# Mutational analysis of an antibody Fv against Cas2

The target is the CRISPR-associated endoribonuclease Cas2 from Actinomycetes.

Target sequence: MADDPMWCLVMFDLPVETKKQRREATRFRHDLLDWGFSMVQFSVYVKYWPTGGQDHATLRAIKTHLPEGGQVRMLALTDRQWATGLRFENAKPRKEAGSPEQLMIF

Starting Fv, numbered sequentially along each chain: VH: EVQLVQSGAEVKKPGESLKISCKGSGYDSPVVLYGWVRQMPGKGLEWMGVIIPVLDDARYSPSFQGQVTISADKSISTAYLQWSSLKASDTAMYYCARWVLEVDSSGKYILKEVWGKGTTVTVSS VL: QSVLTQPPSASGTPGQRVTISCSGSSSNIGEFEVYWYQQLPGTAPKLFIYRNNERASGVPDRFSGSKSGTSASLAISGLRSEDEADYYCAAADASSKTYVFGTGTKVTVL

This is the structural model for those sequences.
Amino acid sequence: MADDPMWCLVMFDLPVETKKQRREATRFRHDLLDWGFSMVQFSVYVKYWPTGGQDHATLRAIKTHLPEGGQVRMLALTDRQWATGLRFENAKPRKEAGSPEQLMIF
Amino acid sequence: EVQLVQSGAEVKKPGESLKISCKGSGYDSPVVLYGWVRQMPGKGLEWMGVIIPVLDDARYSPSFQGQVTISADKSISTAYLQWSSLKASDTAMYYCARWVLEVDSSGKYILKEVWGKGTTVTVSS
Amino acid sequence: QSVLTQPPSASGTPGQRVTISCSGSSSNIGEFEVYWYQQLPGTAPKLFIYRNNERASGVPDRFSGSKSGTSASLAISGLRSEDEADYYCAAADASSKTYVFGTGTKVTVL
């Protein structure tokens, strides 16, 4: 049974001083696209799981394909964590509830 | 169409500090970005940087790194642009923009973009 | 490098087609999606085209975008006086690790 829908954000700053570093940065971006992420800003990618739950295969793929150097940060939030932990001006809280997902930072 | 509300025009002297604001209505997605764009008088648009409030992390264009601070307060849906010491060359119009990424029932991403009307900053002796 | 180059101006009479080019490199337009903004005099920019060729909500279908290699193009068919504005392309740029705007094109309706 799926939990609440989940957002996953991947944000990175990778070295690009050498030809190898540039290739690896470009490859990592393409890997994220192949894994179903969409770019929302330079080096910021997002994926939404409408059926919820942790996508362990995708998270493991990211972890095992990290480029050398730089920083890669990852945040996973369910809609419930967002609705219950934050107040949006003029927004209604979401009614659906599920298990909270923990913040993950690489 | 909802617009972001930016703080009013500023007239400053070189060396003074300044913090301008950009406030929007609420939203129901954690994927929200605020960006700042400079437009010097008679010139084109310049990307300054972006913040994703849920990550509390700002990224800057190289020419603005170390020159300004971008911050946000997600509890009041407000982004900020701040100088510790203004220069005459900071005289410009400063636009704030917000992107909210939502997903419709079919799984399609929808990017909702809104701009403020701008804040004029004048720095002169 | 970190510059998207546009012609400084373009003009046409009402009803004509005007095309605005945006020239980049493999580190920006060659790798990333292109966006187009309209800026009417004295107003904030407004997104017109996203993801190379998708029209934003409320944008007339006489505006179209395209991308080929490291260049992009905005076309305005059936030019109208209200189209007189500045137009900017934009894209991410991997070499500078930032988002960049083009140099801008002033469209004049004669």

All structures and effects described here are computed predictions that have not been verified by measurement.

## Design 1

Mutating heavy-chain Ser29 to Asp, Val31 to Leu and Asp57 to Gly, with light-chain Asp93 to Pro, is predicted to reduce affinity greatly. Originally, heavy-chain Val31 rests against target Trp7, Leu9 and Val46, and heavy-chain Asp57 forms a salt bridge with target Arg73. Glycine cannot keep that bridge, but the variant cannot be placed reliably, so the cause is unresolved.

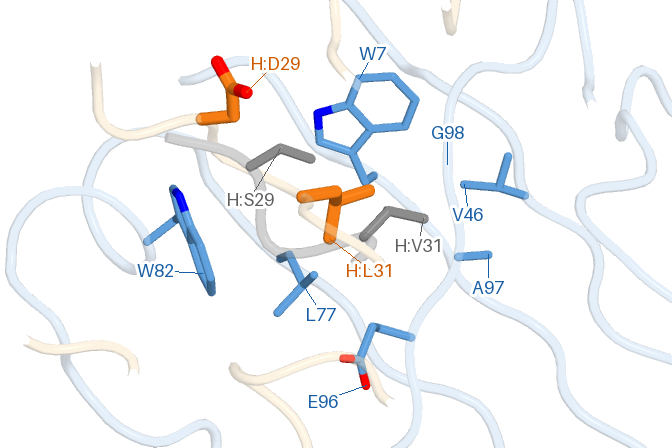
Heavy-chain Val31 to Leu and Ser29 to Asp near target Trp7, Val46 and Trp82, with old side chains gray, new ones orange and target residues blue. Here and below, any dashes link polar atoms that lie close in one sampled model; only those that persist from model to model count as bonds in the text.

## Design 2

The binder is altered by heavy-chain Asp28 to Ser, Tyr109 to Val and Leu111 to Thr, with light-chain Thr98 to Ser. Its predicted grip tightens, making this the running best. Heavy-chain Val109 still meets target Trp7 and Tyr48, without tyrosine's hydrogen bond to the latter's backbone. The pose shifts, and heavy-chain Ile52, Leu55 and Leu101 gain packing against target Leu9, Arg73 and Val40, respectively. This may explain the gain, though no single mutation can be credited.

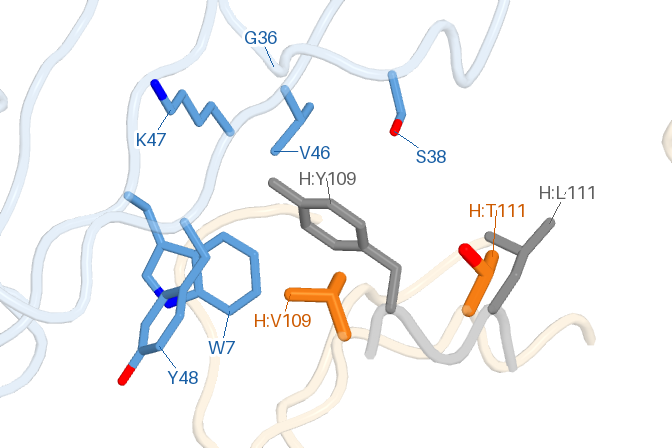
Heavy-chain Tyr109 to Val and Leu111 to Thr, with target Trp7 and Tyr48.

## Design 3

Heavy-chain Val54 to Asn yields a binder predicted to be about equivalent to the running best, which is retained. Valine's hydrophobic contacts with target Leu75 and Trp82 disappear, and asparagine only grazes target Gln81 and Pro100. The contacts do not explain this tolerance.

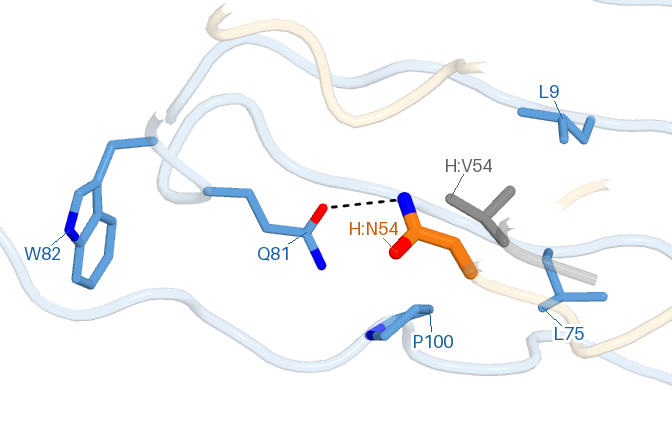
Heavy-chain Val54 to Asn near target Leu75, Gln81 and Trp82.

## Design 4

The variant with heavy-chain Ser28 to Thr, Val54 to Phe and Val103 to His, plus light-chain Tyr35 to Leu, is expected to keep similar affinity and is not adopted. Heavy-chain Phe54 lies against target Leu75 and Leu77, and heavy-chain His103 adds a hydrogen bond to target Tyr48. Losses elsewhere, including the heavy-chain Leu55 backbone hydrogen bond to target Arg73, may offset these contacts.

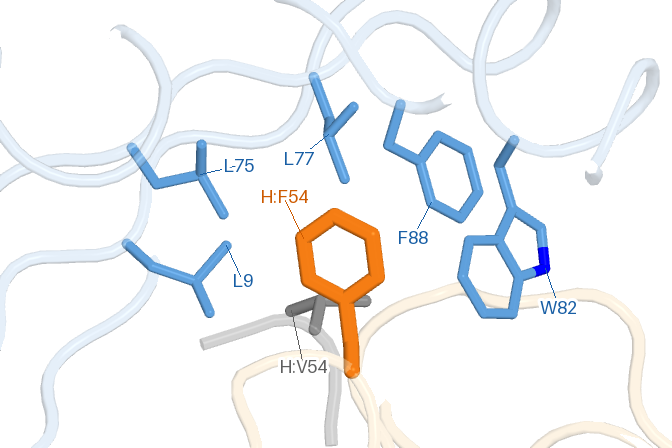
Heavy-chain Val54 to Phe near target Leu75, Leu77 and Trp82.

## Design 5

The sequence containing heavy-chain Ser28 to Arg, Ile52 to Phe, Leu55 to Tyr and Asp57 to Asn is predicted to bind more loosely. Both new rings reach target Met11, but the neutral asparagine loses the salt bridge to target Arg73. The extra aromatic bulk may be a poor exchange for that charge pair.

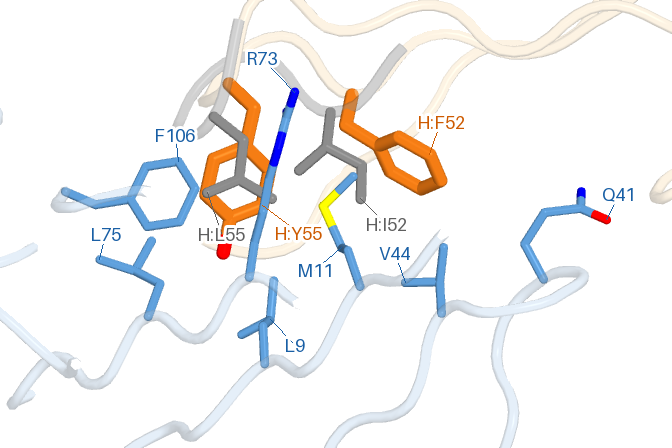
Heavy-chain Leu55 to Tyr and Ile52 to Phe near target Leu9, Met11 and Leu75.

## Design 6

Predicted affinity after heavy-chain Leu55 to Tyr, with light-chain Phe32 to Leu, Asp93 to Glu and Ser98 to Leu, is reduced. The tyrosine hydrogen-bonds to the backbone of target Leu9 and Leu75 in a shifted pose. Light-chain Leu32, however, keeps target Phe42 while losing Arg29 and Met39, suggesting that this patch needs phenylalanine's broad ring.

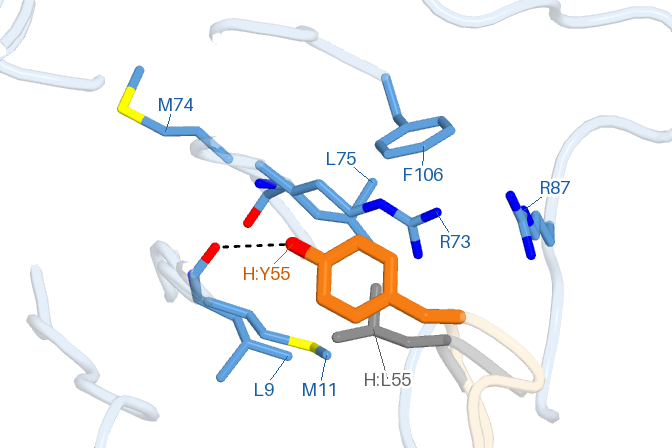
Heavy-chain Leu55 to Tyr near target Leu9, Arg73 and Leu75.

## Design 7

Mutating heavy-chain Asp57 to Glu, Trp99 to Leu and Val109 to Ile, with light-chain Tyr99 to Asp, is predicted to preserve affinity. The glutamate maintains the bridge to target Arg73, so charge may matter more than length here. The new leucine and isoleucine add packing against target Val40 and Val46, while the first heavy-chain loop loses some contacts. Design 2 remains the running best.

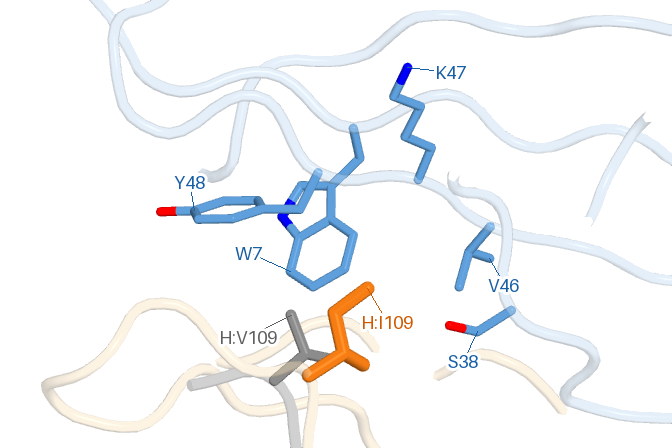
Heavy-chain Val109 to Ile near target Trp7, Val46 and Tyr48.

## Design 8

The binder receives heavy-chain Ser29 to Trp, Leu55 to Ile and Arg59 to His, with light-chain Ser98 to Leu. Its modelled grip loosens. Heavy-chain Arg59 hydrogen-bonds to target Ser43 and the Phe12 backbone, whereas the shorter histidine makes no lasting contact. The isoleucine also gives up leucine's contacts with target Arg73. Either loss could contribute.

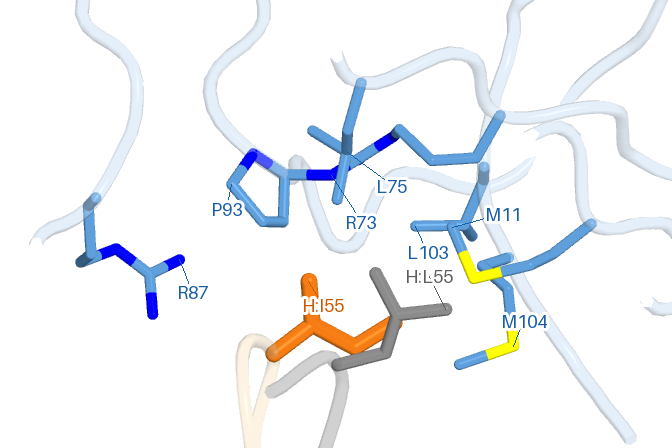
Heavy-chain Leu55 to Ile near target Met11, Arg73 and Leu75.

## Design 9

Combining heavy-chain Ile52 to Trp, Asp56 to Gly and Asp57 to Leu with light-chain Asp93 to Tyr yields a looser predicted binder. Heavy-chain Leu57 touches target Arg73 but cannot pair with its charge. The tryptophan trades target Val44 for Leu75, and heavy-chain Val54 and Leu55 lose contacts, possibly through crowding.

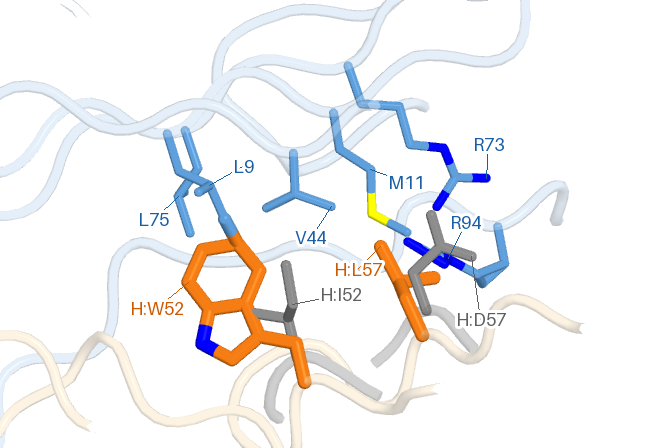
Heavy-chain Ile52 to Trp and Asp57 to Leu near target Met11, Arg73 and Leu75.

## Design 10

The light-chain Tyr99 to Glu variant is expected to gain affinity and becomes the running best. Tyrosine only brushes target Gln41, whereas glutamate settles against it and hydrogen-bonds to the target Phe42 backbone. A carboxylate is a good partner for a backbone amide, which plausibly explains the benefit of this lone mutation.

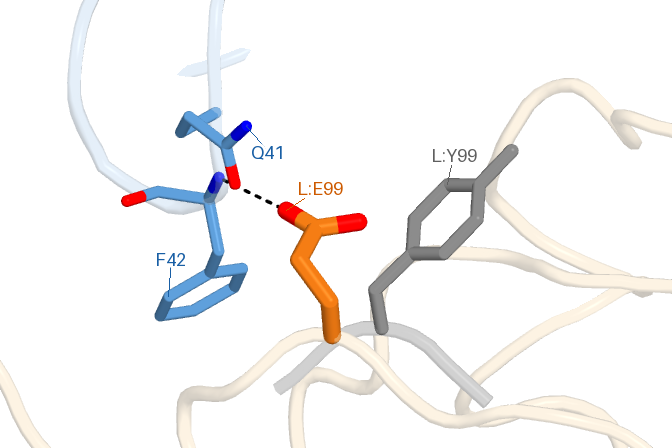
Light-chain Tyr99 to Glu beside target Gln41 and Phe42.

## Design 11

The sequence containing heavy-chain Ile52 to Leu, Leu55 to Ile, Trp99 to His and Val109 to Arg is predicted to bind far more loosely. Heavy-chain Leu52 exchanges target Val44 for Leu9. The arginine hydrogen-bonds to target Ser38 and the Val46 backbone but leaves Trp7. These polar bonds may not repay the altered hydrophobic fit, although the size of the drop is unexplained.

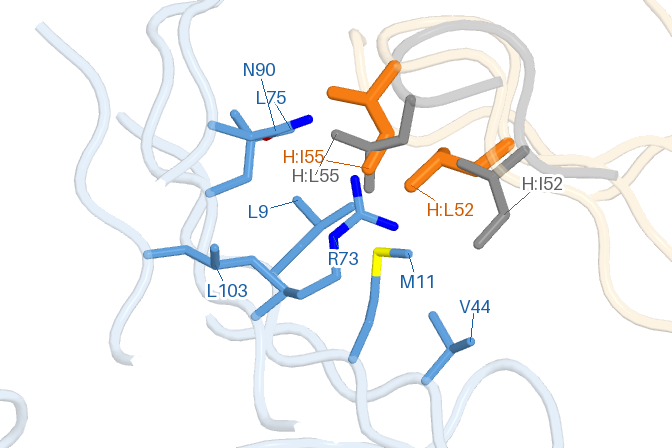
Heavy-chain Leu55 to Ile and Ile52 to Leu near target Leu9, Met11 and Val44.

## Design 12

Computed affinity after heavy-chain Ser28 to Thr, Val100 to Ser and Val109 to Ile, with light-chain Glu99 to Asp, is reduced. The isoleucine adds contacts with target Val46, Lys47 and Tyr48, but the aspartate loses the hydrogen bond to the target Phe42 backbone. One methylene shorter than glutamate, it probably lacks the reach.

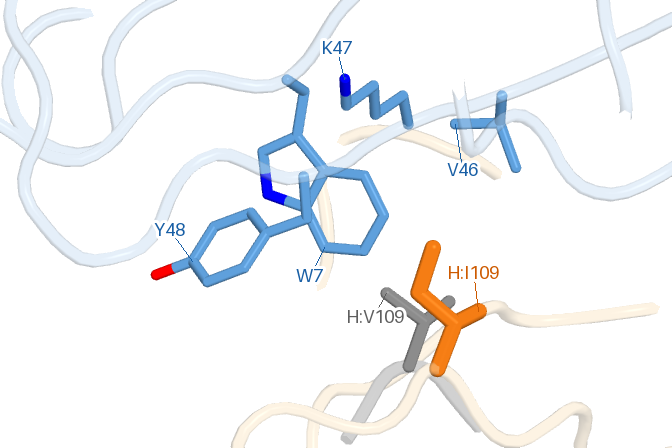
Heavy-chain Val109 to Ile near target Trp7, Val46, Lys47 and Tyr48.

## Design 13

Mutating heavy-chain Gly26 to Leu and Ile52 to Ser, with light-chain Phe32 to Val and Glu99 to Asp, is predicted to reduce affinity sharply. No dependable binding arrangement emerges. The side chains covering target Met11, Val44 and Phe42 all shrink, which may weaken both chains' footholds at once.

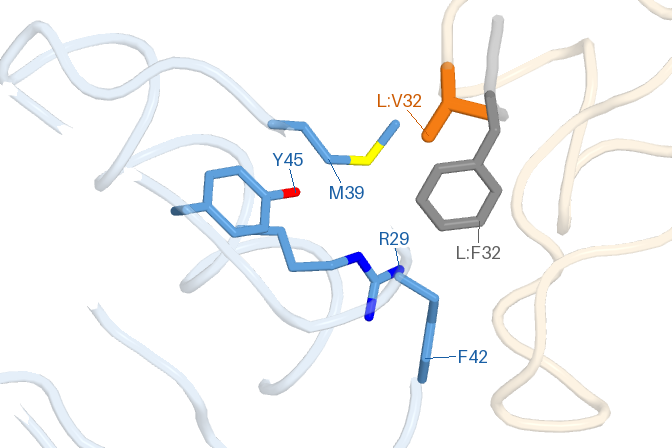
Light-chain Phe32 to Val with target Arg29, Met39 and Phe42.

## Design 14

The binder is altered by light-chain Glu31 to Lys alone. Its predicted grip loosens greatly. Glutamate forms a salt bridge with target Arg29 and a hydrogen bond with target His30, and lysine keeps neither. The charge reversal probably turns attraction to this helix into repulsion.

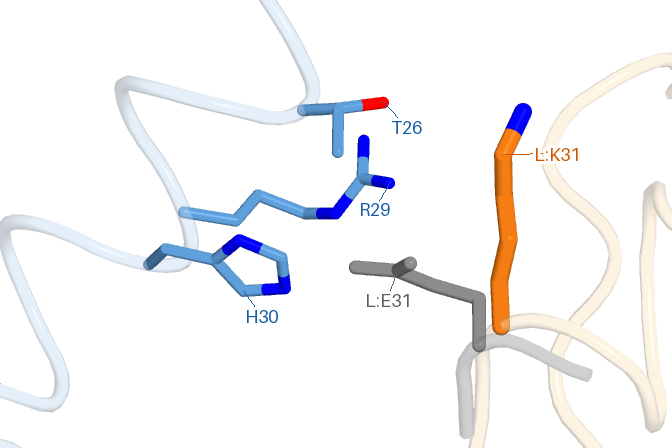
Light-chain Glu31 to Lys near target Thr26, Arg29 and His30.

## Design 15

Light-chain Asp93 to Ser yields a binder computed to be comparable to the running best and is not carried forward. Both residues only skim target Phe42, suggesting that this charge contributes little.

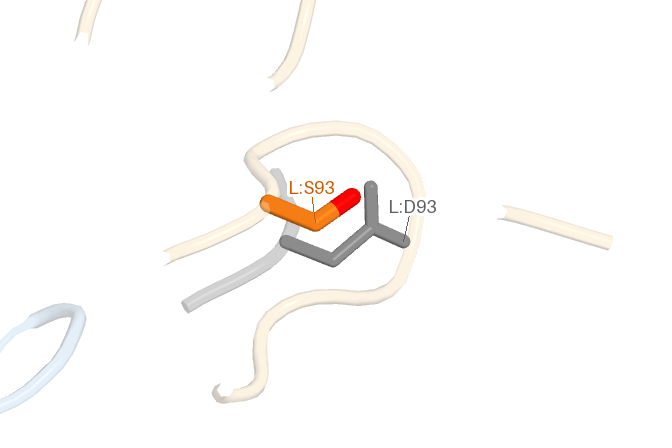
Light-chain Asp93 to Ser, with no target residue close enough to draw.

## Design 16

The variant with heavy-chain Ser28 to Thr, Pro30 to Ala, Leu101 to Ala and Glu102 to Thr is expected to gain affinity and becomes the running best. Heavy-chain Ala30 keeps target Leu77 and Trp82, loses Trp7, and adds a hydrogen bond from its own backbone to target Asp79. Alanine has the amide hydrogen that proline lacks, a plausible but unisolated source of the gain. Heavy-chain Ala101 retains target Trp7 while giving up Val40 and Val46.

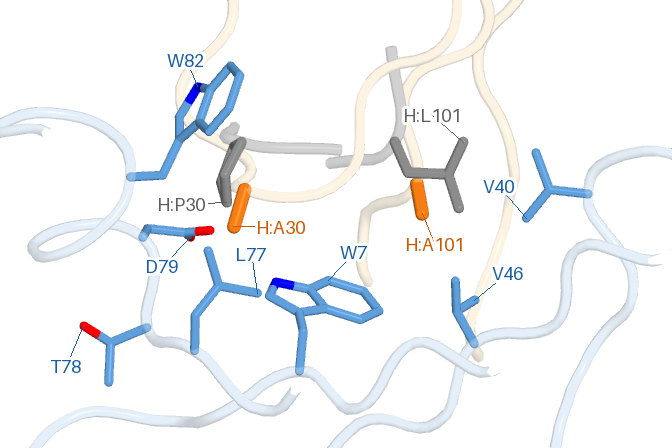
Heavy-chain Pro30 to Ala and Leu101 to Ala near target Trp7, Asp79 and Trp82.

## Design 17

The sequence containing heavy-chain Thr28 to Ile is predicted to bind more loosely. Threonine lightly touches target Asp79, while isoleucine leans on target Ala83. Heavy-chain Ala30 meanwhile loses target Trp82, so the new hydrophobic contact may displace a more useful one.

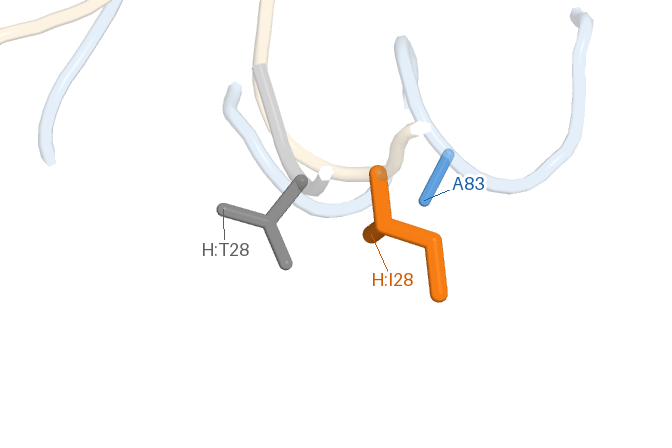
Heavy-chain Thr28 to Ile beside target Ala83.

## What the predictions favor

Design 16 is the overall best, carrying forward the mutations of designs 2 and 10, with heavy-chain position 28 ending as Thr. It is predicted to bind far better than the starting Fv, with moderate confidence in its interface.

Final Fv: VH: EVQLVQSGAEVKKPGESLKISCKGSGYTSAVVLYGWVRQMPGKGLEWMGVIIPVLDDARYSPSFQGQVTISADKSISTAYLQWSSLKASDTAMYYCARWVATVDSSGKVITKEVWGKGTTVTVSS VL: QSVLTQPPSASGTPGQRVTISCSGSSSNIGEFEVYWYQQLPGTAPKLFIYRNNERASGVPDRFSGSKSGTSASLAISGLRSEDEADYYCAAADASSKSEVFGTGTKVTVL

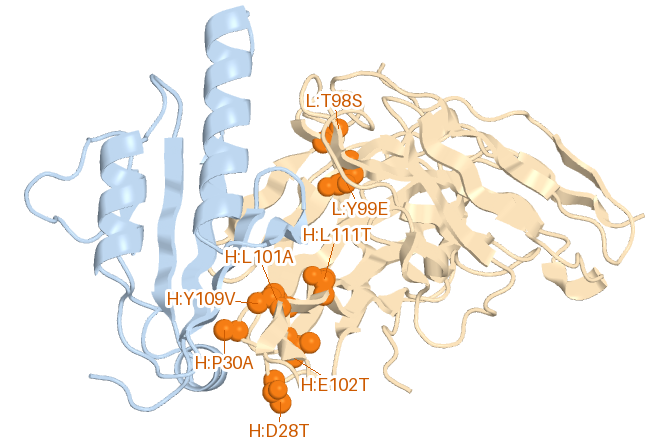
The final complex, with the target pale blue, the binder pale orange and side chains that differ from the start as orange spheres.

The predictions favor moderately sized aliphatic side chains over the target's strands. Heavy-chain Val31, Ile52 and Leu55 together cover target Leu9, Met11, Val44 and Leu75, while heavy-chain Ala101, Val103 and Val109 gather around target Trp7. An aromatic ring is favored at light-chain Phe32, spanning target Arg29, Met39 and Phe42.

Around this packing, they favor polar groups of matching charge and reach: acids at light-chain 31 and heavy-chain 57 for target Arg29 and Arg73, light-chain Glu99 for the target Phe42 backbone, and heavy-chain Arg59 for target Phe12 and Ser43. A free backbone amide at heavy-chain 30 appears to suit target Asp79. Light-chain Lys97 pairs with target Asp13 but is never varied.

Single mutations argue against lysine at light-chain 31 and isoleucine at heavy-chain 28. Combined mutations argue, less certainly, against replacing heavy-chain Ile52, Leu55 or Arg59, neutralizing heavy-chain Asp57, or shortening light-chain Phe32 or Glu99.